# Minibinder variants against a DUF1573 domain-containing protein

Target, a DUF1573 domain-containing protein: MKVFGSFLVVFLISFSINAQEFKFEKETIDYGKVNKGSNGESTFVFTNVGDAPLIIKNVRSTCGCTVPKKPEKPIMPGEKGEIKVSYDTNRIGGFSKSINIFSNAKNARKVIRIKGVVLTGVSMEKEKSIVSDSQ

Starting binder: SHEIRMILYRIIAFLEGILKRKEKRVKELEDKGNRSRGDWRLILRLEKRYLDIQVIIVRLEDEAAQQ

Here is the predicted structure of the unmutated complex.
């Protein structure tokens, strides 16, 4: 068996096996300053830049206040997909949350992030601050 | 086997309990409203640990599916 021939076969097989890859337009979405109760939905758009179908197995956030939604169908090569994320904007204050995306890609874990600050009306913040600050 | 699958699900449930406690601690820090640099650093550290535990859970779930 010639070493050169074996190297080519291994190379071709390896290349075919590693064919799914995310390319996100943005990996972090900054809501900036938003008012309490405003729309907390954001959308992460990505492209499968590999040459085999991309299947998202699971999407998990670091907080139940952050609800991700994943595509259920495979994302074909060159196709775009979306992950929609809903943040609970009734939670006042600054936030920085991460979302784990688990897939059939070779690097099976992708992390995307949201951040921002939820502002409250003066009367709402004043009521909470009085109780919290007195402790 | 069914026995191994049950053991793996028990470990997963234990780890999910740890995640719940870390989530609660982060929510409490965020709800205070007077976040110091130390508080912010602790939030980030807790969230990093949270993400690392999620990786373990997903790996265990994949293992259980093979049983």

The 67-residue binder lays two helices across the target's strands and loops. Helix 1 meets target R60, K97 and the loop residues C63, G64 and R91. Helix 2 covers target T62, also in a loop, and strand residues including R60, S61, K97, S98, N100, F102 and R109. Nothing here is measured: all structures and effects on binding are predictions.

Each mutant is made from the running best and compared with it, beginning with the starting design. Mutated residues always belong to the binder.

1. The predicted effect of K27S, E30V and Y50R on binding is a large reduction. In the starting design, binder K27 rests against target C63 and R91, E30 forms salt bridges with target R91 and K97, and Y50 lies on target T62. The mutant cannot be placed reliably on the target. Removing an acid and adding an arginine plausibly suits this basic surface poorly, but the mutations cannot be judged separately.

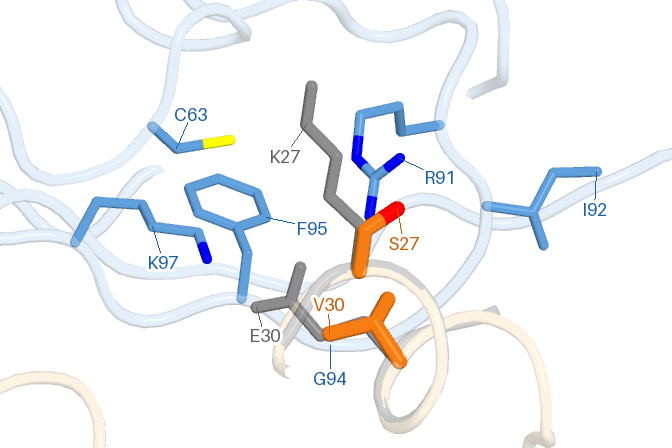
E30V and K27S overlaid on the earlier pose, with old side chains gray, new ones orange and target residues, including C63, R91 and K97, blue. These views use one predicted model apiece and draw its polar contacts as dashes; the text goes by what most predictions agree on, which may be fewer bonds.

2. The E16D mutant is expected to lose affinity for the target. Binder E16, on helix 1, forms a salt bridge with target R60, and with aspartate there the binding mode becomes uncertain. The charge is the same but the side chain is one methylene shorter, which suggests that reach matters.

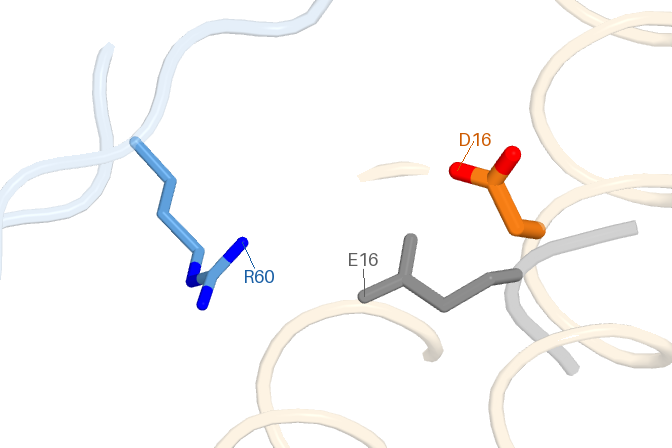
E16D beside target R60.

3. The V26W mutant probably binds less strongly, according to the prediction. Binder V26, on helix 1, only grazes target K97, and no dependable complex emerges with tryptophan. The indole ring may be too bulky for the space beside the target.

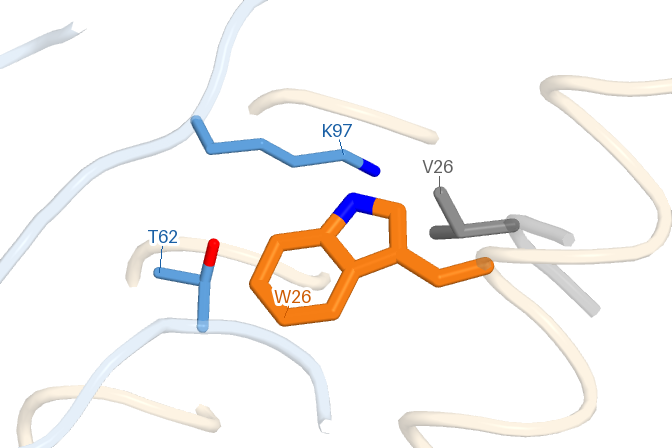
V26W with target T62 and K97.

4. Relative to the running best, L44H greatly strengthens the predicted association, and this mutant becomes the running best. Binder L44, on helix 2, brushes target S96, whereas histidine makes no lasting contact with the target. Binder K27 also loses its packing against target C63. A more polar residue may suit this peripheral position, but the contacts do not explain the gain.

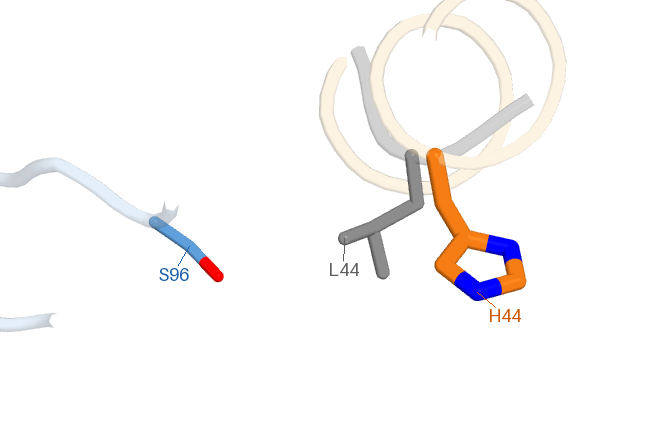
L44H beside target S96.

5. The computed effect of E61D on binding is a large reduction. Binder E61, on helix 2, lightly touches target N58 and R60, while the shorter aspartate has no steady partner. Elsewhere, binder E23 loses its hydrogen bond to the target G64 backbone, E47 loses its hydrogen bond to target T62, and L51 leaves target N100. New packing appears between binder V26 and target C63, and between binder E47 and target K97. The cost may come from this wider shift in the interface.

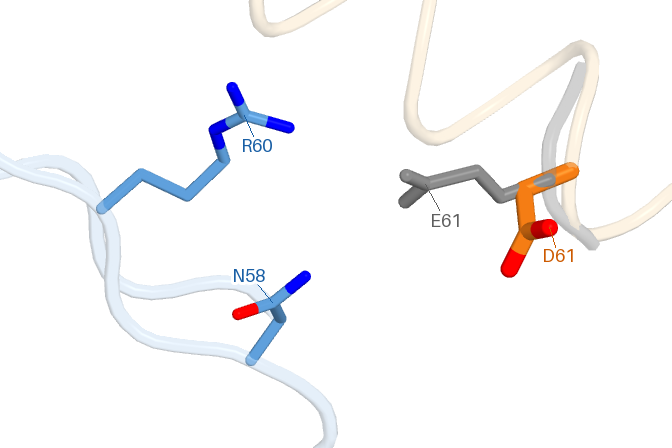
E61D with target N58 and R60.

6. The mutant with E16R, E47D and Y50N is expected to lose much of its affinity. In the running best, binder E16 pairs with target R60, E47 hydrogen-bonds to target T62 and forms a salt bridge with target K97, and Y50 leans on target T62. No convincing bound arrangement remains. Arginine would face a like charge, aspartate may fall short of its partners, and asparagine offers less packing surface. Any of these could contribute.

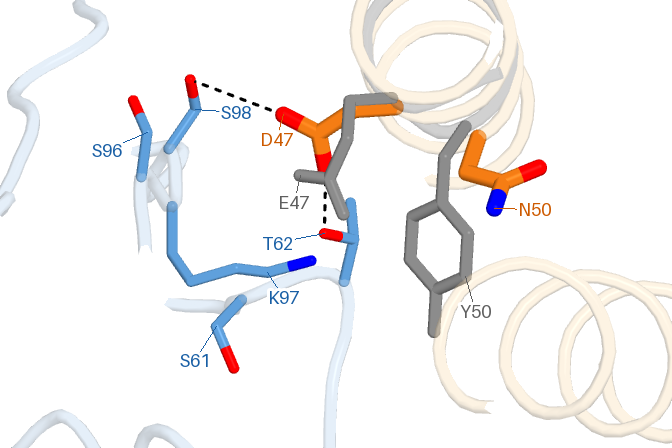
E47D and Y50N with target S61, T62, S96, K97 and S98.

7. The E23I mutant is predicted to bind far less strongly. Binder E23, on helix 1, lies against target C63 and hydrogen-bonds to the backbone of target G64. With isoleucine, the binder's position on the target is unresolved. This side chain cannot make the hydrogen bond, and its branching close to the backbone may also fit the loop poorly.

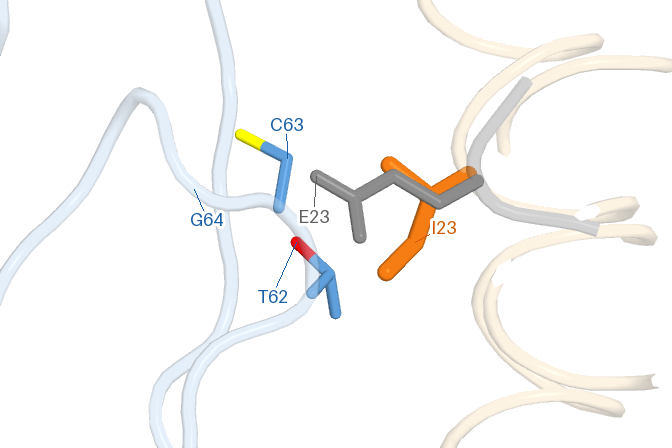
E23I with target T62, C63 and G64.

8. Relative to the running best, E30D, W40A and V55T greatly weaken the modelled association. Beforehand, binder E30 bridges target R91 and K97, W40 skims target G94, and V55 sits against target F102 and R109. The mutant has no trustworthy placement. Shortening the acid could strain its salt bridges, though the lost tryptophan and the more polar threonine may also matter.

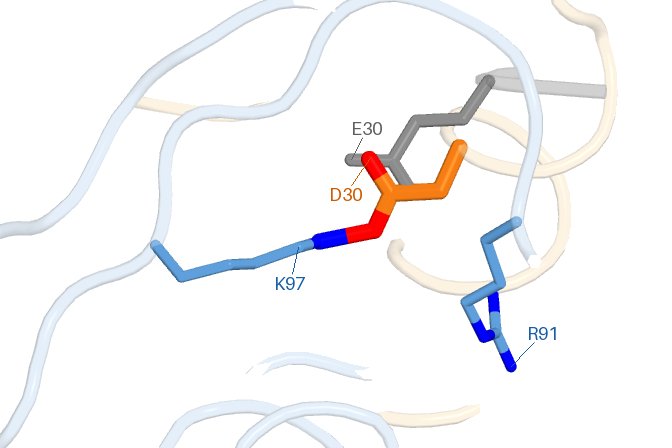
E30D with target R91 and K97.

9. The predicted effect of Y50M, V55G and E61T on binding is an improvement, and all three join L44H in the running best. On helix 2, methionine keeps the packing that tyrosine makes with target T62. Glycine gives up valine's packing against target F102 and R109, leaving only light contact with target N100 and F102. Threonine drops the glancing contacts with target N58 and R60. The backbone of binder L51 gains a hydrogen bond to target R109, perhaps because glycine leaves room for the arginine to approach, but no single mutation can be credited.

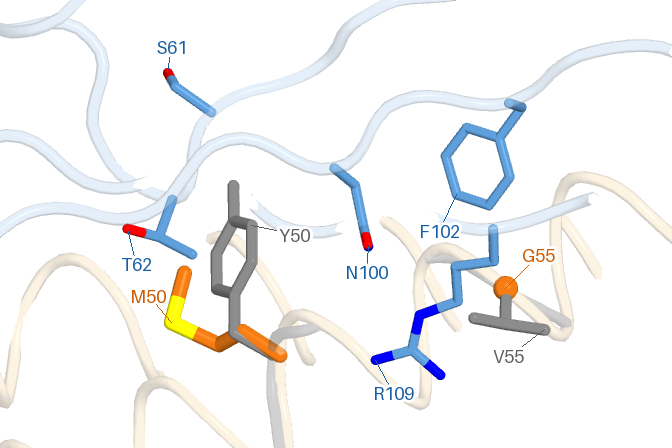
V55G and Y50M with target S61, T62, N100, F102 and R109.

10. The E23L mutant is expected to lose affinity. Leucine keeps the contact with target C63 but cannot hydrogen-bond to the target G64 backbone. Binder E47 gains packing against target K97, and binder K27 no longer sits near the like charge of target R91, yet these changes do not compensate. Together with E23I, this suggests that hydrophobic contact is no substitute for the hydrogen bond.

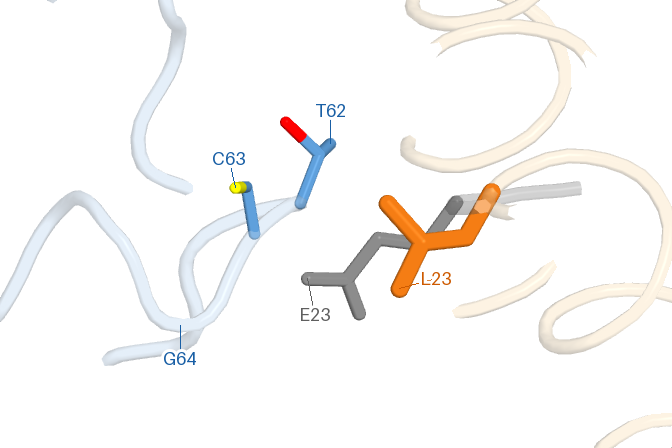
E23L with target T62, C63 and G64.

11. The Q54E mutant is predicted to bind far less strongly. Binder Q54, on helix 2, rests on target R60 and hydrogen-bonds to the target's S61 backbone and N100. Glutamate has almost the same shape, yet yields no reliable complex. The likely reason is that an amide can both donate and accept hydrogen bonds, whereas a carboxylate only accepts them and is costlier to bury.

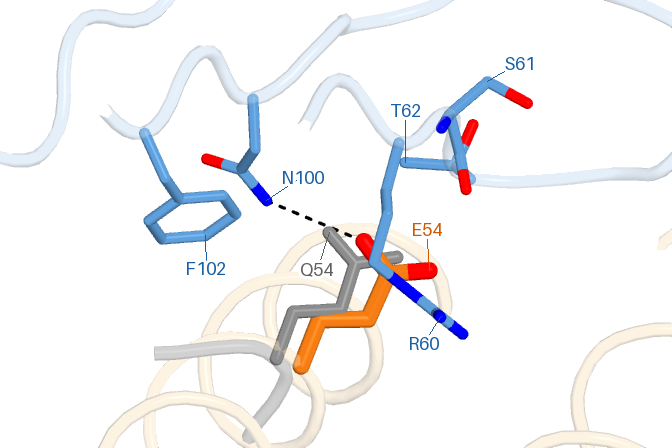
Q54E with target R60, S61, T62, N100 and F102.

12. Relative to the running best, V58A strengthens the computed association and is carried forward. Alanine, on helix 2, still meets target F102 as valine does, while binder L51 loses its contact with target V111. The smaller side chain may fit the ring more easily, and alanine favors a helix more than valine does, but the contacts alone do not account for the gain.

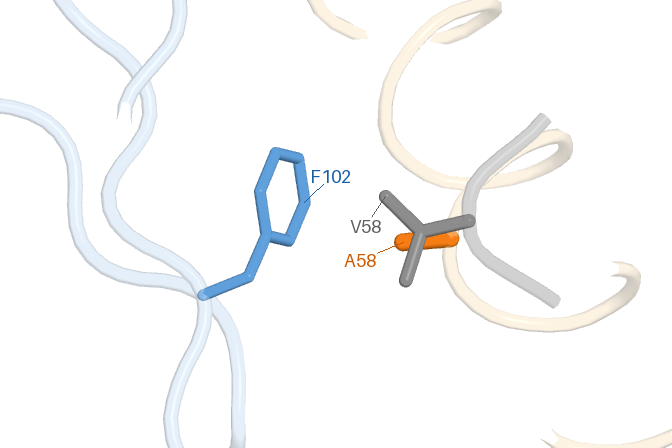
V58A beside target F102.

13. The modelled effect of E16D, D31A and L51G on binding is a large reduction. In the running best, binder E16 and D31 form salt bridges with target R60 and R91, respectively. Binder L51 nestles among target T62, S98 and N100, and its backbone hydrogen-bonds to target N100 and R109. The mutant finds no well-defined binding mode. E16D is already unfavorable alone in mutant 2, and removing an acid and the leucine side chain probably adds to the loss.

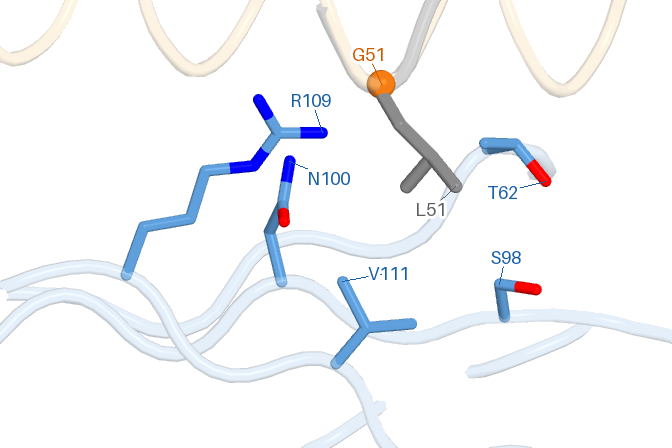
L51G overlaid on the earlier pose, with target T62, S98, N100, R109 and V111.

14. The mutant with E47Y, L51H and G55I is expected to lose a great deal of affinity. These mutations line one face of helix 2, where E47 engages target T62 and K97, L51 sits among target T62, S98 and N100, and G55 lies just within reach of target N100, F102 and R109. How the mutant would dock is unclear. Lost charge, a polar ring in place of leucine and crowding are all plausible causes.

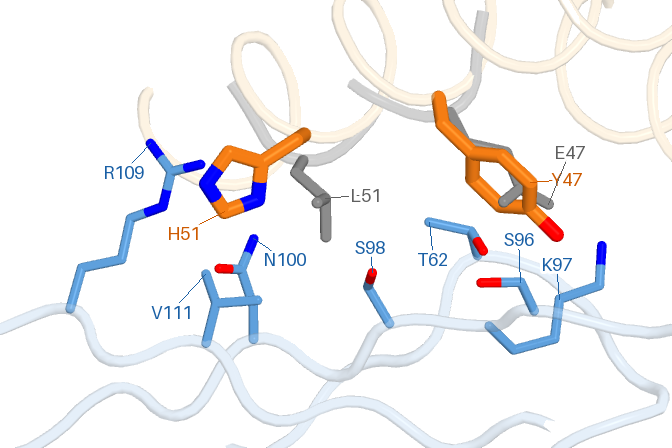
L51H and E47Y overlaid on the earlier pose, with target residues including T62, K97, S98 and N100.

15. The mutant with E47Q, L51T and Q54E is predicted to bind far less strongly. Glutamine lacks the charge that pairs binder E47 with target K97, and threonine offers less surface than leucine to target T62, S98 and N100. No credible complex results. Q54E alone causes a large predicted loss in mutant 11, so this says little about the other two mutations.

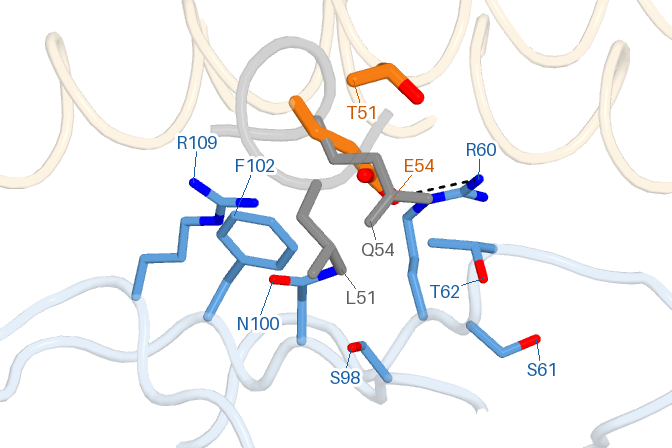
Q54E and L51T with target residues including R60, S61, T62, S98 and N100.

16. Relative to the running best, Q54W greatly weakens the predicted association. The mutant cannot be positioned with confidence. Tryptophan is probably too large for this spot and unable to reproduce glutamine's hydrogen bonds to target S61 and N100. As with Q54E, the result points to a need for the amide.

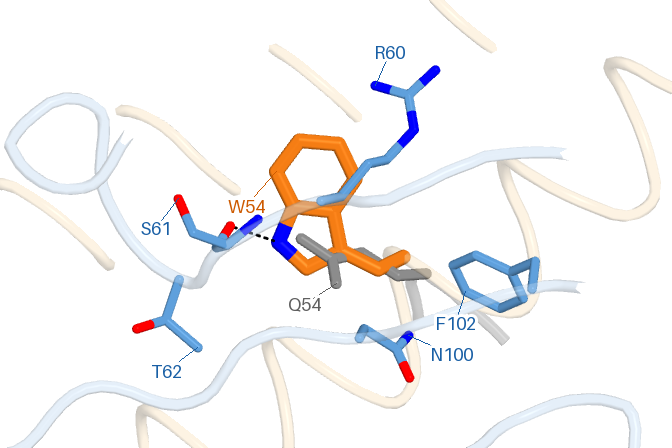
Q54W with target R60, S61, T62, N100 and F102.

17. The computed effect of G55Q, A58I and D62Q on binding is a large reduction. Binder Q55 lies against target F102 and R109 and hydrogen-bonds to that arginine, and binder I58 reaches target N58 as well as F102. However, the salt bridge from binder D62 to target K57 fades to a slight contact, and the binder L51 backbone loses its hydrogen bond to target R109. The added packing apparently does not repay these losses, though each mutation's share is unknown.

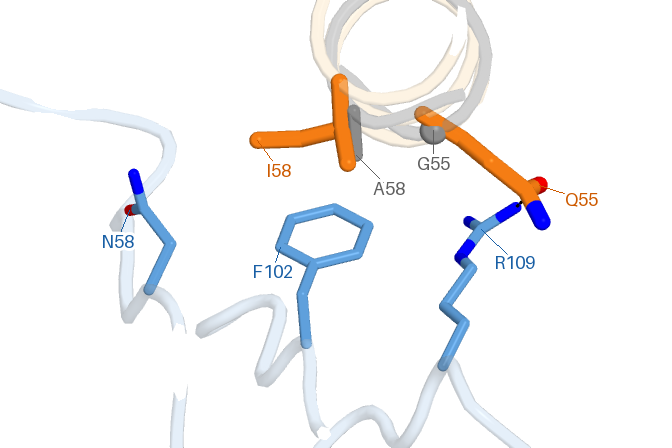
G55Q and A58I with target N58, F102 and R109.

The best design overall is mutant 12, which carries L44H, Y50M, V55G, V58A and E61T and is predicted to bind far more strongly than the starting design.

Final binder: SHEIRMILYRIIAFLEGILKRKEKRVKELEDKGNRSRGDWRLIHRLEKRMLDIQGIIARLTDEAAQQ

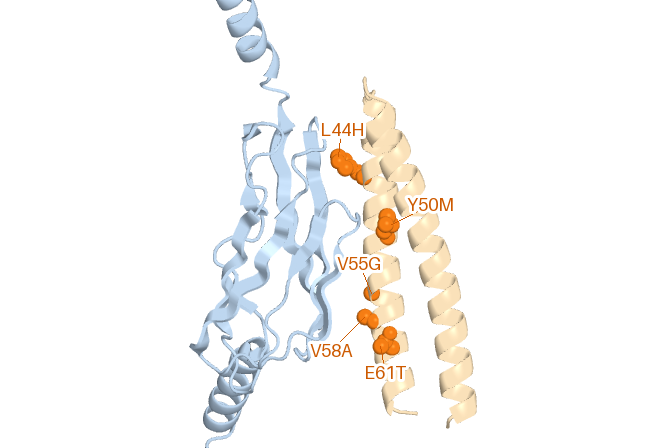
The whole final complex, with the target pale blue, the binder pale orange and side chains that differ from the start as orange spheres.

The predictions favor a binder that meets this target's basic residues with acids. Binder E16 pairs with target R60, E30 with target R91 and K97, D31 with target R91, E47 with target K97, D52 with target R109, and D62 with target K57. Of these, only position 16 is tested alone, and there glutamate is preferred to the shorter aspartate. Hydrogen bonds to the target backbone also appear to carry the interface, with glutamate favored at binder position 23 for target G64, and glutamine at position 54 for target S61.

Along helix 2, the favored design has hydrophobic M50 and L51 over target T62, small residues at positions 55 and 58 near target F102, and histidine at the peripheral position 44. The evidence for binder positions 44 and 58 comes from single mutations, while that for 50, 51 and 55 comes only from combinations. The predictions argue against hydrophobic replacements at binder position 23, tryptophan at 26 or 54, glutamate at 54, aspartate at 61, and adding bulk near target F102 at the expense of existing polar contacts.